The site on Fe2+ transport system protein A, from the Terrabacteria group, posed a mixed chemical problem. Its helices and strand placed aromatic and aliphatic side chains among several carboxylates, so a binder had to cover nonpolar surface while accommodating charges that are costly to remove from water.

The target sequence was: MMSLAKGKLNMPYTVNSVNTDREDIREFLFTLGCYPGEKVTIISKLASNFIINVKDARYSIDEDLAQAIMV

The starting binder, a 123-residue nanobody (VHH), was: QVQLVETGGGLVQPGGSLRLSCTASGFTFSDHAMNWVRQAPGKGLEWLSGIGALSIPIYYVDSVKGRFTISRDNAKNTLYLQMNSLQPDDTAVYFCARDKGKYVPREGNIDYWGQGTQVTVSS

Modelled complex:
């Protein structure tokens, strides 16, 4: 199990868990639909930001958010 | 030194619109969720709306939902409140408020307020 921050581009991963002590990170990711069992794909990496696809929508998240997504 | 400066208040007739702006300085604006709060004459503070640092999520109190729109421009260190369909009950001082959290705004996490801008809705 690894964090999404280390994932390959255009590889569909399945979210295993959201691993964070920070309630705002957990709540934010759940607002995007980033639940265990959902698919997530990194579309691009730009500077320290990740463009991800979740539930057919694209979001720009920072590294702290991406590190919390375990796949 | 944290500074929040609200502008755009004024006198408007019922049914009218105003856009409030809040310019932030003295901190990294993009690391904070932000809120709008108002205080009507003789009343307590009322939280109205909040927005996360990434411009999502966005929350509104029911009384303004559909009429007010919160937004932010992190490149300009500016928070906005577009207010439409204004009514006399909207008369208040409106405050820009910094959240100590980043991704999700929470009313209980407000740590700094601006000086406020007066909005008066009257015939």
């Amino acid at each position: 199990m690894m964090s999404l921050a280390k994932g390959k581009l255009n590889m569909p991963y399945t979210v295993n868990s959201v691993n964070t002590d920070r309630e705002d990170i957990r709540e934010f990711l759940f607002t995007l639909g980033c639940y265990p069992g959902e698919k997530v794909t990194i579309i691009s990496k730009l500077a320290s930001n990740f463009i991800i696809n979740v539930k057919d929508a694209r979001y720009s998240i920072d590294e702290d958010l991406a590190q919390a997504i375990m796949v | 030194q944290v500074q929040l400066v609200e502008t755009g208040g004024g006198l408007v007739q019922p049914g009218g619109s105003l856009r409030l702006s809040c310019t932030a300085s003295g901190f990294t604006f993009s690391d904070h969720a932000m809120n709008w709060v108002r205080q009507a004459p003789g009343k307590g503070l009322e939280w109205l709306s909040g927005i996360g640092a990434l411009s999502i999520p966005i929350y509104y109190v029911d009384s303004v939902k559909g009429r007010f729109t919160i937004s932010r421009d992190n490149a300009k260190n500016t928070l906005y409140l577009q207010m439409n369909s204004l009514q006399p009950d909207d008369t208040a001082v409106y405050f820009c408020a910094r959240d100590k959290g980043k991704y999700v705004p929470r009313e209980g996490n407000i740590d700094y307020w601006g000086q406020g801008t007066q909005v008066t809705v009257s015939s």

Residues were numbered sequentially along each chain, not by an antibody scheme. All structures and effects on binding were computed, and none was measured.

In the starting complex, binder CDR2 residues L54, I56 and P57 gathered around target F28, with I56 also reaching target Y59. In CDR3, Y103 lay against target D24, I25, F28, D62 and L65, and V104 against target D24, E27 and F28. Binder K102 and R106 formed salt bridges with target D62 and E27, respectively.

The first variant, P57V+V104N, had higher predicted affinity than the starting design. Binder V57 kept proline's contact with target F28. N104 stayed against target E27 and F28, but exchanged valine's simple contact with D24 for a hydrogen bond to that residue's backbone. An amide plausibly suited this polar border, although the two substitutions were not separated. Both were carried forward in what became the current lead.

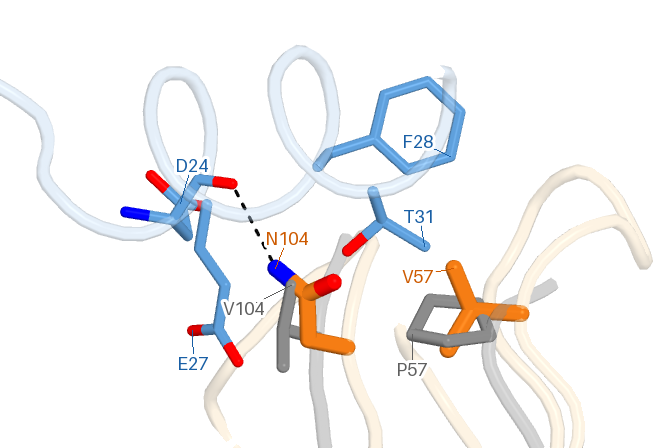
Binder V104N and P57V are shown with target D24, E27, F28 and T31, with old side chains in gray, new ones in orange and target residues in blue. In every panel, a dashed line is a polar contact in that particular model; the text follows the consensus of the predictions, so the two can differ.

V57I+Y103I was strongly disfavored by the calculation relative to the current lead. Binder V57 had touched target F28, while Y103 had spanned the nonpolar I25, F28 and L65 and hydrogen-bonded to D62. The variant could not be placed reliably, so its contacts were unknown. Isoleucine lacks tyrosine's ring and hydroxyl, a likely cost, but added bulk at position 57 may also have mattered.

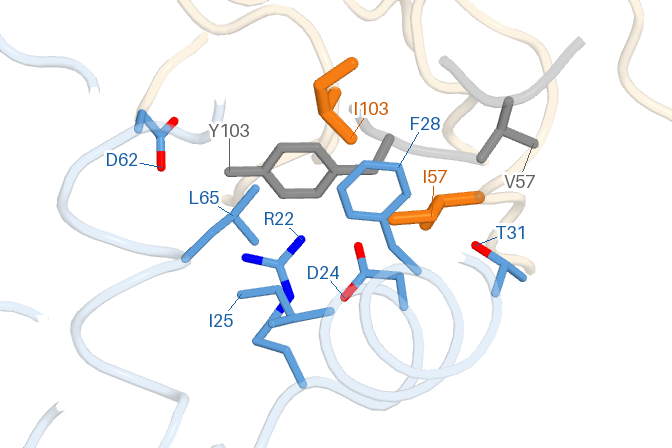
Binder Y103I and V57I are shown with target R22, D24, I25, F28, T31, D62 and L65.

With I56K+R106N, predicted affinity was much lower. In the current lead, binder I56 rested on target F28 and Y59, and R106 paired with target E27. No dependable structure emerged for the variant. Lysine would bring a charge to an aromatic patch, and neutral asparagine could not form the salt bridge, so either might explain the loss.

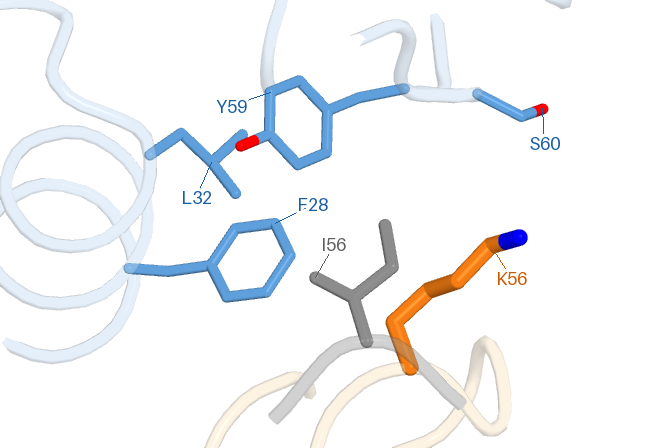
Binder I56K is shown beside target F28, L32, Y59 and S60.

The calculation heavily disfavored L54F+K102V. Binder L54 had contacted target F28, and K102 had balanced the charge of target D62. The new binding geometry was uncertain. Valine necessarily gave up the ion pair, and phenylalanine may have crowded CDR2, but their shares could not be distinguished.

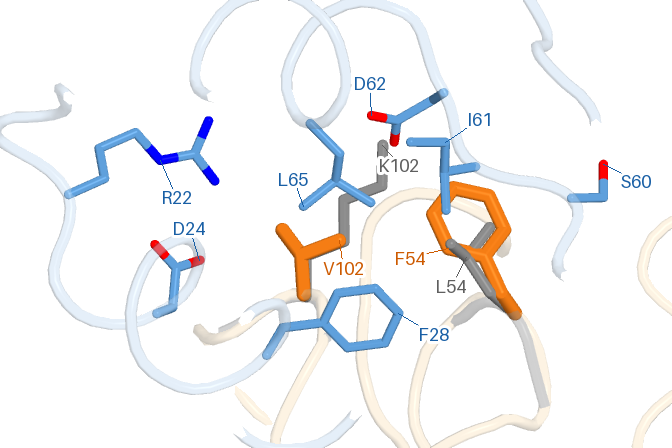
L54F and K102V are overlaid on the earlier design's pose, near target residues including D24, F28 and D62.

V57Y+Y103K gave far lower predicted affinity than the current lead. It altered both the contact of binder V57 with target F28 and the broad footprint of binder Y103, and yielded no trustworthy complex. Although acidic residues were nearby, a flexible lysine was probably a poor replacement for a ring covering nonpolar surface. Tyrosine at position 57 may also have been too large.

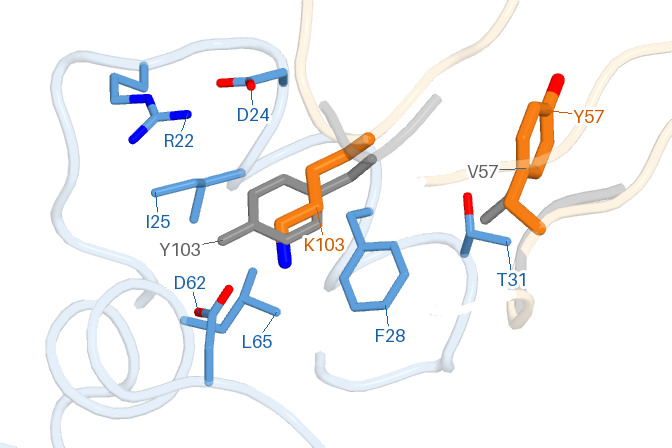
Y103K and V57Y are overlaid on the earlier design's pose, with target residues including D24, I25, F28, D62 and L65.

V57Y+K102I was sharply disfavored. Its orientation on the target was unresolved, but isoleucine could not reproduce the salt bridge from binder K102 to target D62, and tyrosine would need more room than valine beside target F28. Both variants containing V57Y fared badly, as did both that neutralized position 102, yet neither change was examined alone.

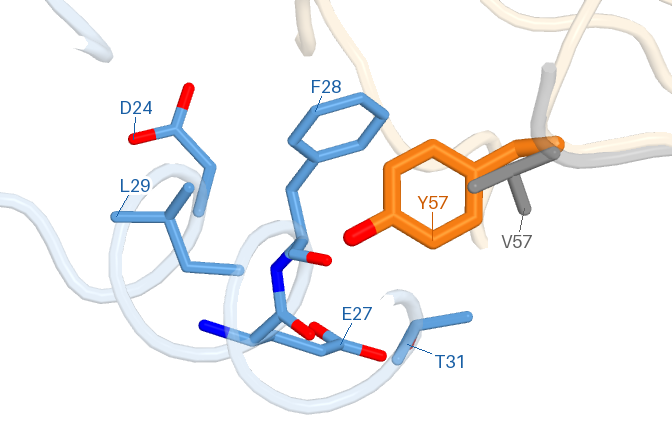
V57Y is overlaid on the earlier design's pose, beside target D24, E27, F28, L29 and T31.

The single substitution R106K was favored by the calculation and joined the current lead. Arginine and lysine at this CDR3 position each formed a salt bridge with target E27, so the contacts did not explain the gain. Lysine's shorter side chain and compact charged group may have fitted the available spacing better.

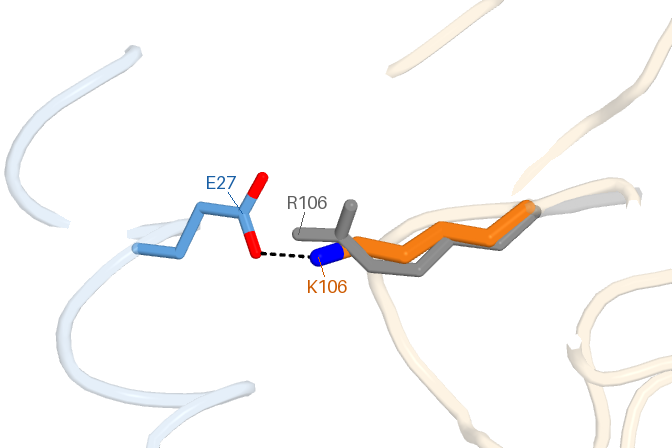
Binder R106K is shown with target E27.

For I56M, predicted affinity was much lower. Methionine retained the contacts with target F28 and Y59 and extended to L32, while binder K102 gained a backbone hydrogen bond to target D24. These additions did not account for the decline. Branched isoleucine may have fitted the aromatic patch with less conformational cost than flexible methionine, and touching more of the target was no guarantee of a better prediction.

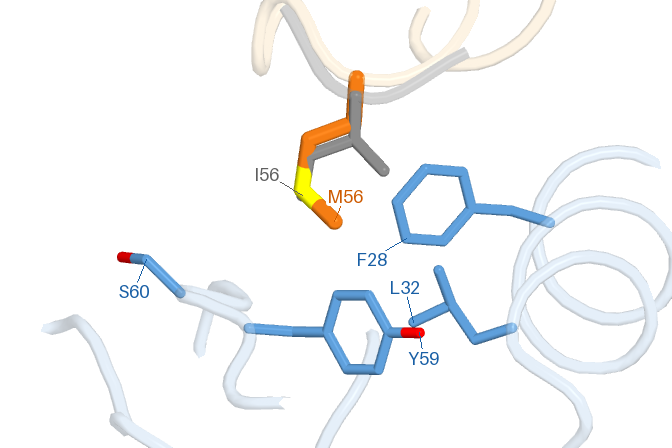
Binder I56M is shown with target F28, L32, Y59 and S60.

K100E left predicted affinity essentially unchanged and was not retained. Neither lysine nor glutamate at this CDR3 position made a persistent contact with the target. That probably explained why a charge reversal was tolerated despite the acidity of the site.

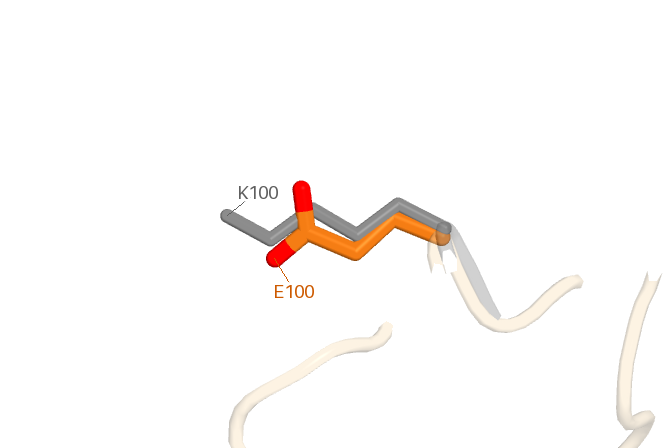
Binder K100E is shown, with no target residue close enough to be drawn.

L54I+N104T was strongly disfavored. Binder I54 still met target F28, as leucine had. T104 remained against target E27 and made a backbone hydrogen bond to D24, as did binder K102, but asparagine's contact with F28 and its bond to the D24 backbone were gone. The shorter, branched threonine may have lacked the necessary reach, although altered branching at position 54 could also have contributed.

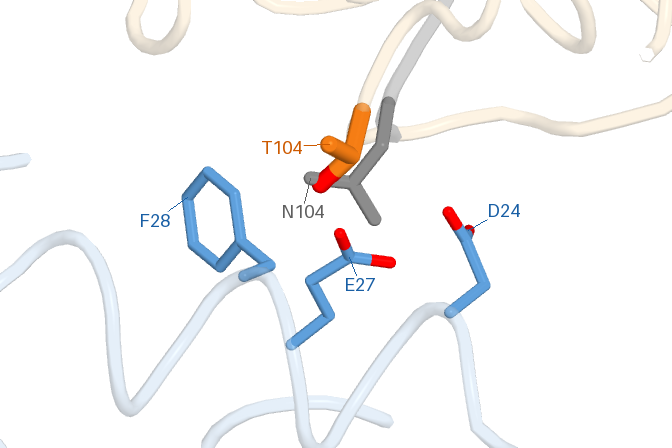
Binder N104T is shown with target D24, E27 and F28.

Predicted affinity fell steeply with G108D. Neither residue at this CDR3 position engaged the target consistently, so direct contacts offered no explanation. Glycine may have permitted a loop conformation that aspartate could not adopt, or the added negative charge may have been less tolerable here than at position 100.

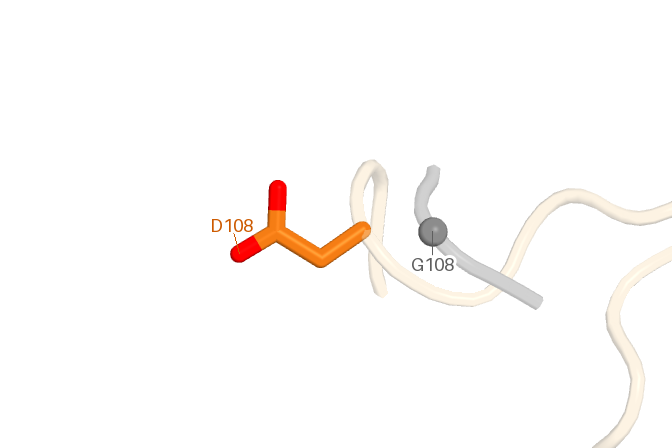
Binder G108D is shown, with no target residue within drawing range.

I56L+N104H was disfavored by a wide margin. Binder I56 had covered target F28 and Y59, and N104 had bonded to the backbone of target D24. The variant's placement was too uncertain to show what survived. Leucine preserves hydrophobicity but shifts the branch point, and histidine is polar but bulkier than asparagine, so a poor fit at either position was plausible.

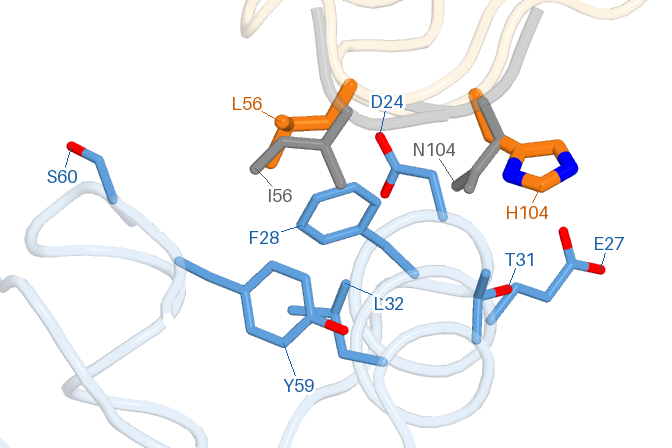
Binder I56L and N104H are shown with target residues including D24, E27, F28, L32 and Y59.

K100E+G101W raised predicted affinity, and both substitutions entered the current lead. Binder E100 still had no lasting target contact, but W101 lay against target E23, D24 and E27, where glycine had made no steady contact. Binder K102, Y103 and N104 also gained backbone hydrogen bonds to D24. Because K100E alone had been neutral, tryptophan was the likely source of the gain. Its broad ring may have covered the aliphatic portions of the acidic side chains and settled CDR3 against the helix.

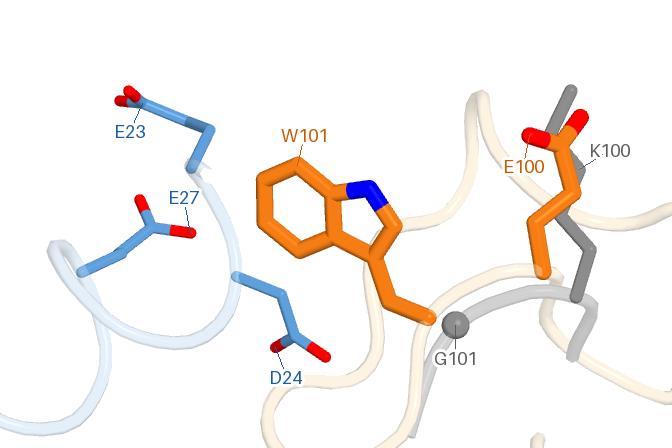
Binder G101W and K100E are shown with target E23, D24 and E27.

Against this lead, V57A+N104H had far lower predicted affinity. Binder A57 still touched target F28. H104 contacted target E27 and F28 but lost the hydrogen bonds that asparagine had made with D24. Binder Y103 also lost its hold on D24, and the salt bridge from K106 to E27 disappeared. This pattern suggested that histidine displaced the surrounding loop, although a cost from the smaller alanine could not be excluded.

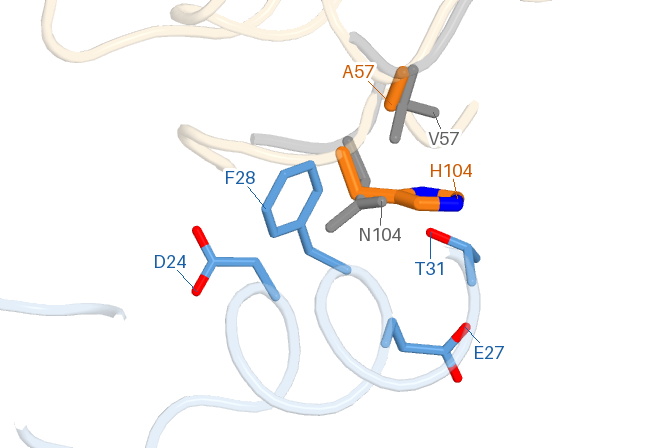
Binder N104H and V57A are shown with target D24, E27, F28 and T31.

K102R was disfavored by the calculation. Arginine kept both the salt bridge with target D62 and the backbone hydrogen bond to target D24, leaving the decline unexplained by contacts. As at binder position 106, the larger guanidinium group may have fitted less well than lysine's amine.

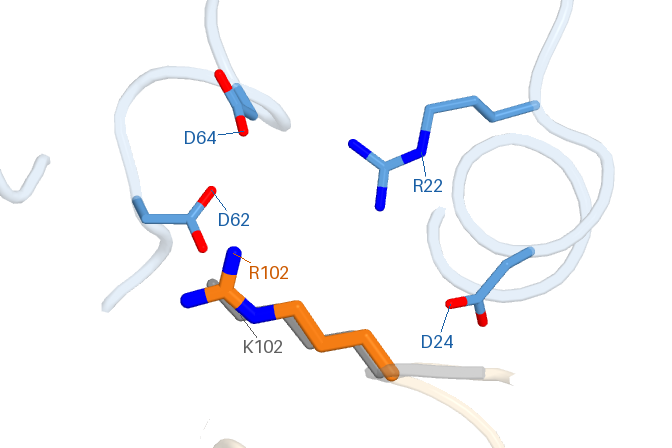
Binder K102R is shown with target R22, D24, D62 and D64.

W101G+K106R restored two starting residues, and predicted affinity was much lower. The variant could not be positioned with confidence. It removed the binder ring that had covered target E23, D24 and E27 and returned arginine to the position that paired with E27. The result agreed with the earlier preferences for tryptophan and lysine, without apportioning the loss between them.

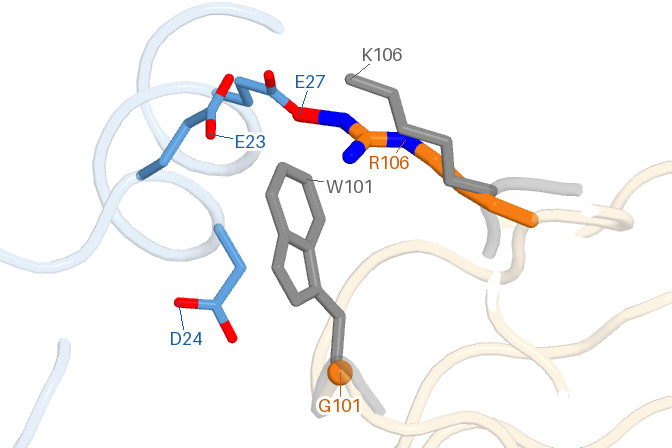
Binder W101G and K106R are shown with target E23, D24 and E27.

The best design overall carried P57V+K100E+G101W+V104N+R106K. Its predicted affinity was far higher than that of the starting nanobody, and its interface was modelled with confidence.

Its sequence was: QVQLVETGGGLVQPGGSLRLSCTASGFTFSDHAMNWVRQAPGKGLEWLSGIGALSIVIYYVDSVKGRFTISRDNAKNTLYLQMNSLQPDDTAVYFCARDEWKYNPKEGNIDYWGQGTQVTVSS

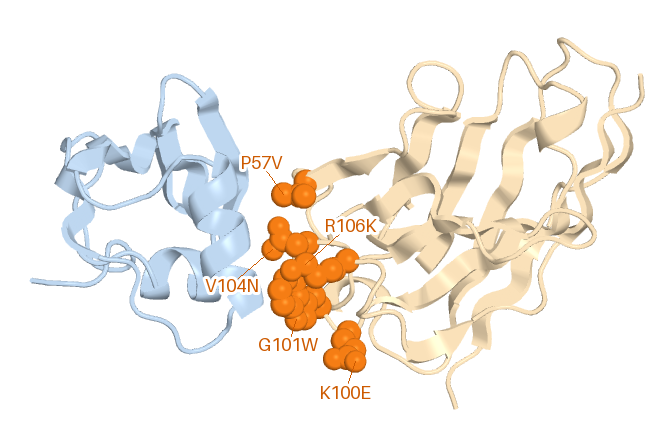
The whole final complex is shown with the target in pale blue, the binder in pale orange and side chains that differ from the start as orange spheres.

Taken together, the predictions favored a binder that surrounded target F28 with nonpolar side chains and supplied partners for the neighboring carboxylates. In CDR2, this meant isoleucine at 56 against target F28 and Y59, and a compact valine at 57. Binder L54 was retained, although it was no longer among the final contacts. In CDR3, the favored arrangement had tryptophan at 101 along the acidic helix, tyrosine at 103 across target I25, F28 and L65, and asparagine at 104 joining the loop backbone in hydrogen bonds to target D24. Lysine was preferred to arginine at both 102 and 106, opposite target D62 and E27, whereas position 100 accepted either charge.

The predictions argued directly against methionine at 56 and against replacing G108 with aspartate. Less conclusively, because the evidence came from paired substitutions, they argued against losing the ring at 103 or the charge at 102 or 106, placing histidine or threonine at 104, and changing the size or branching of the CDR2 side chains around target F28.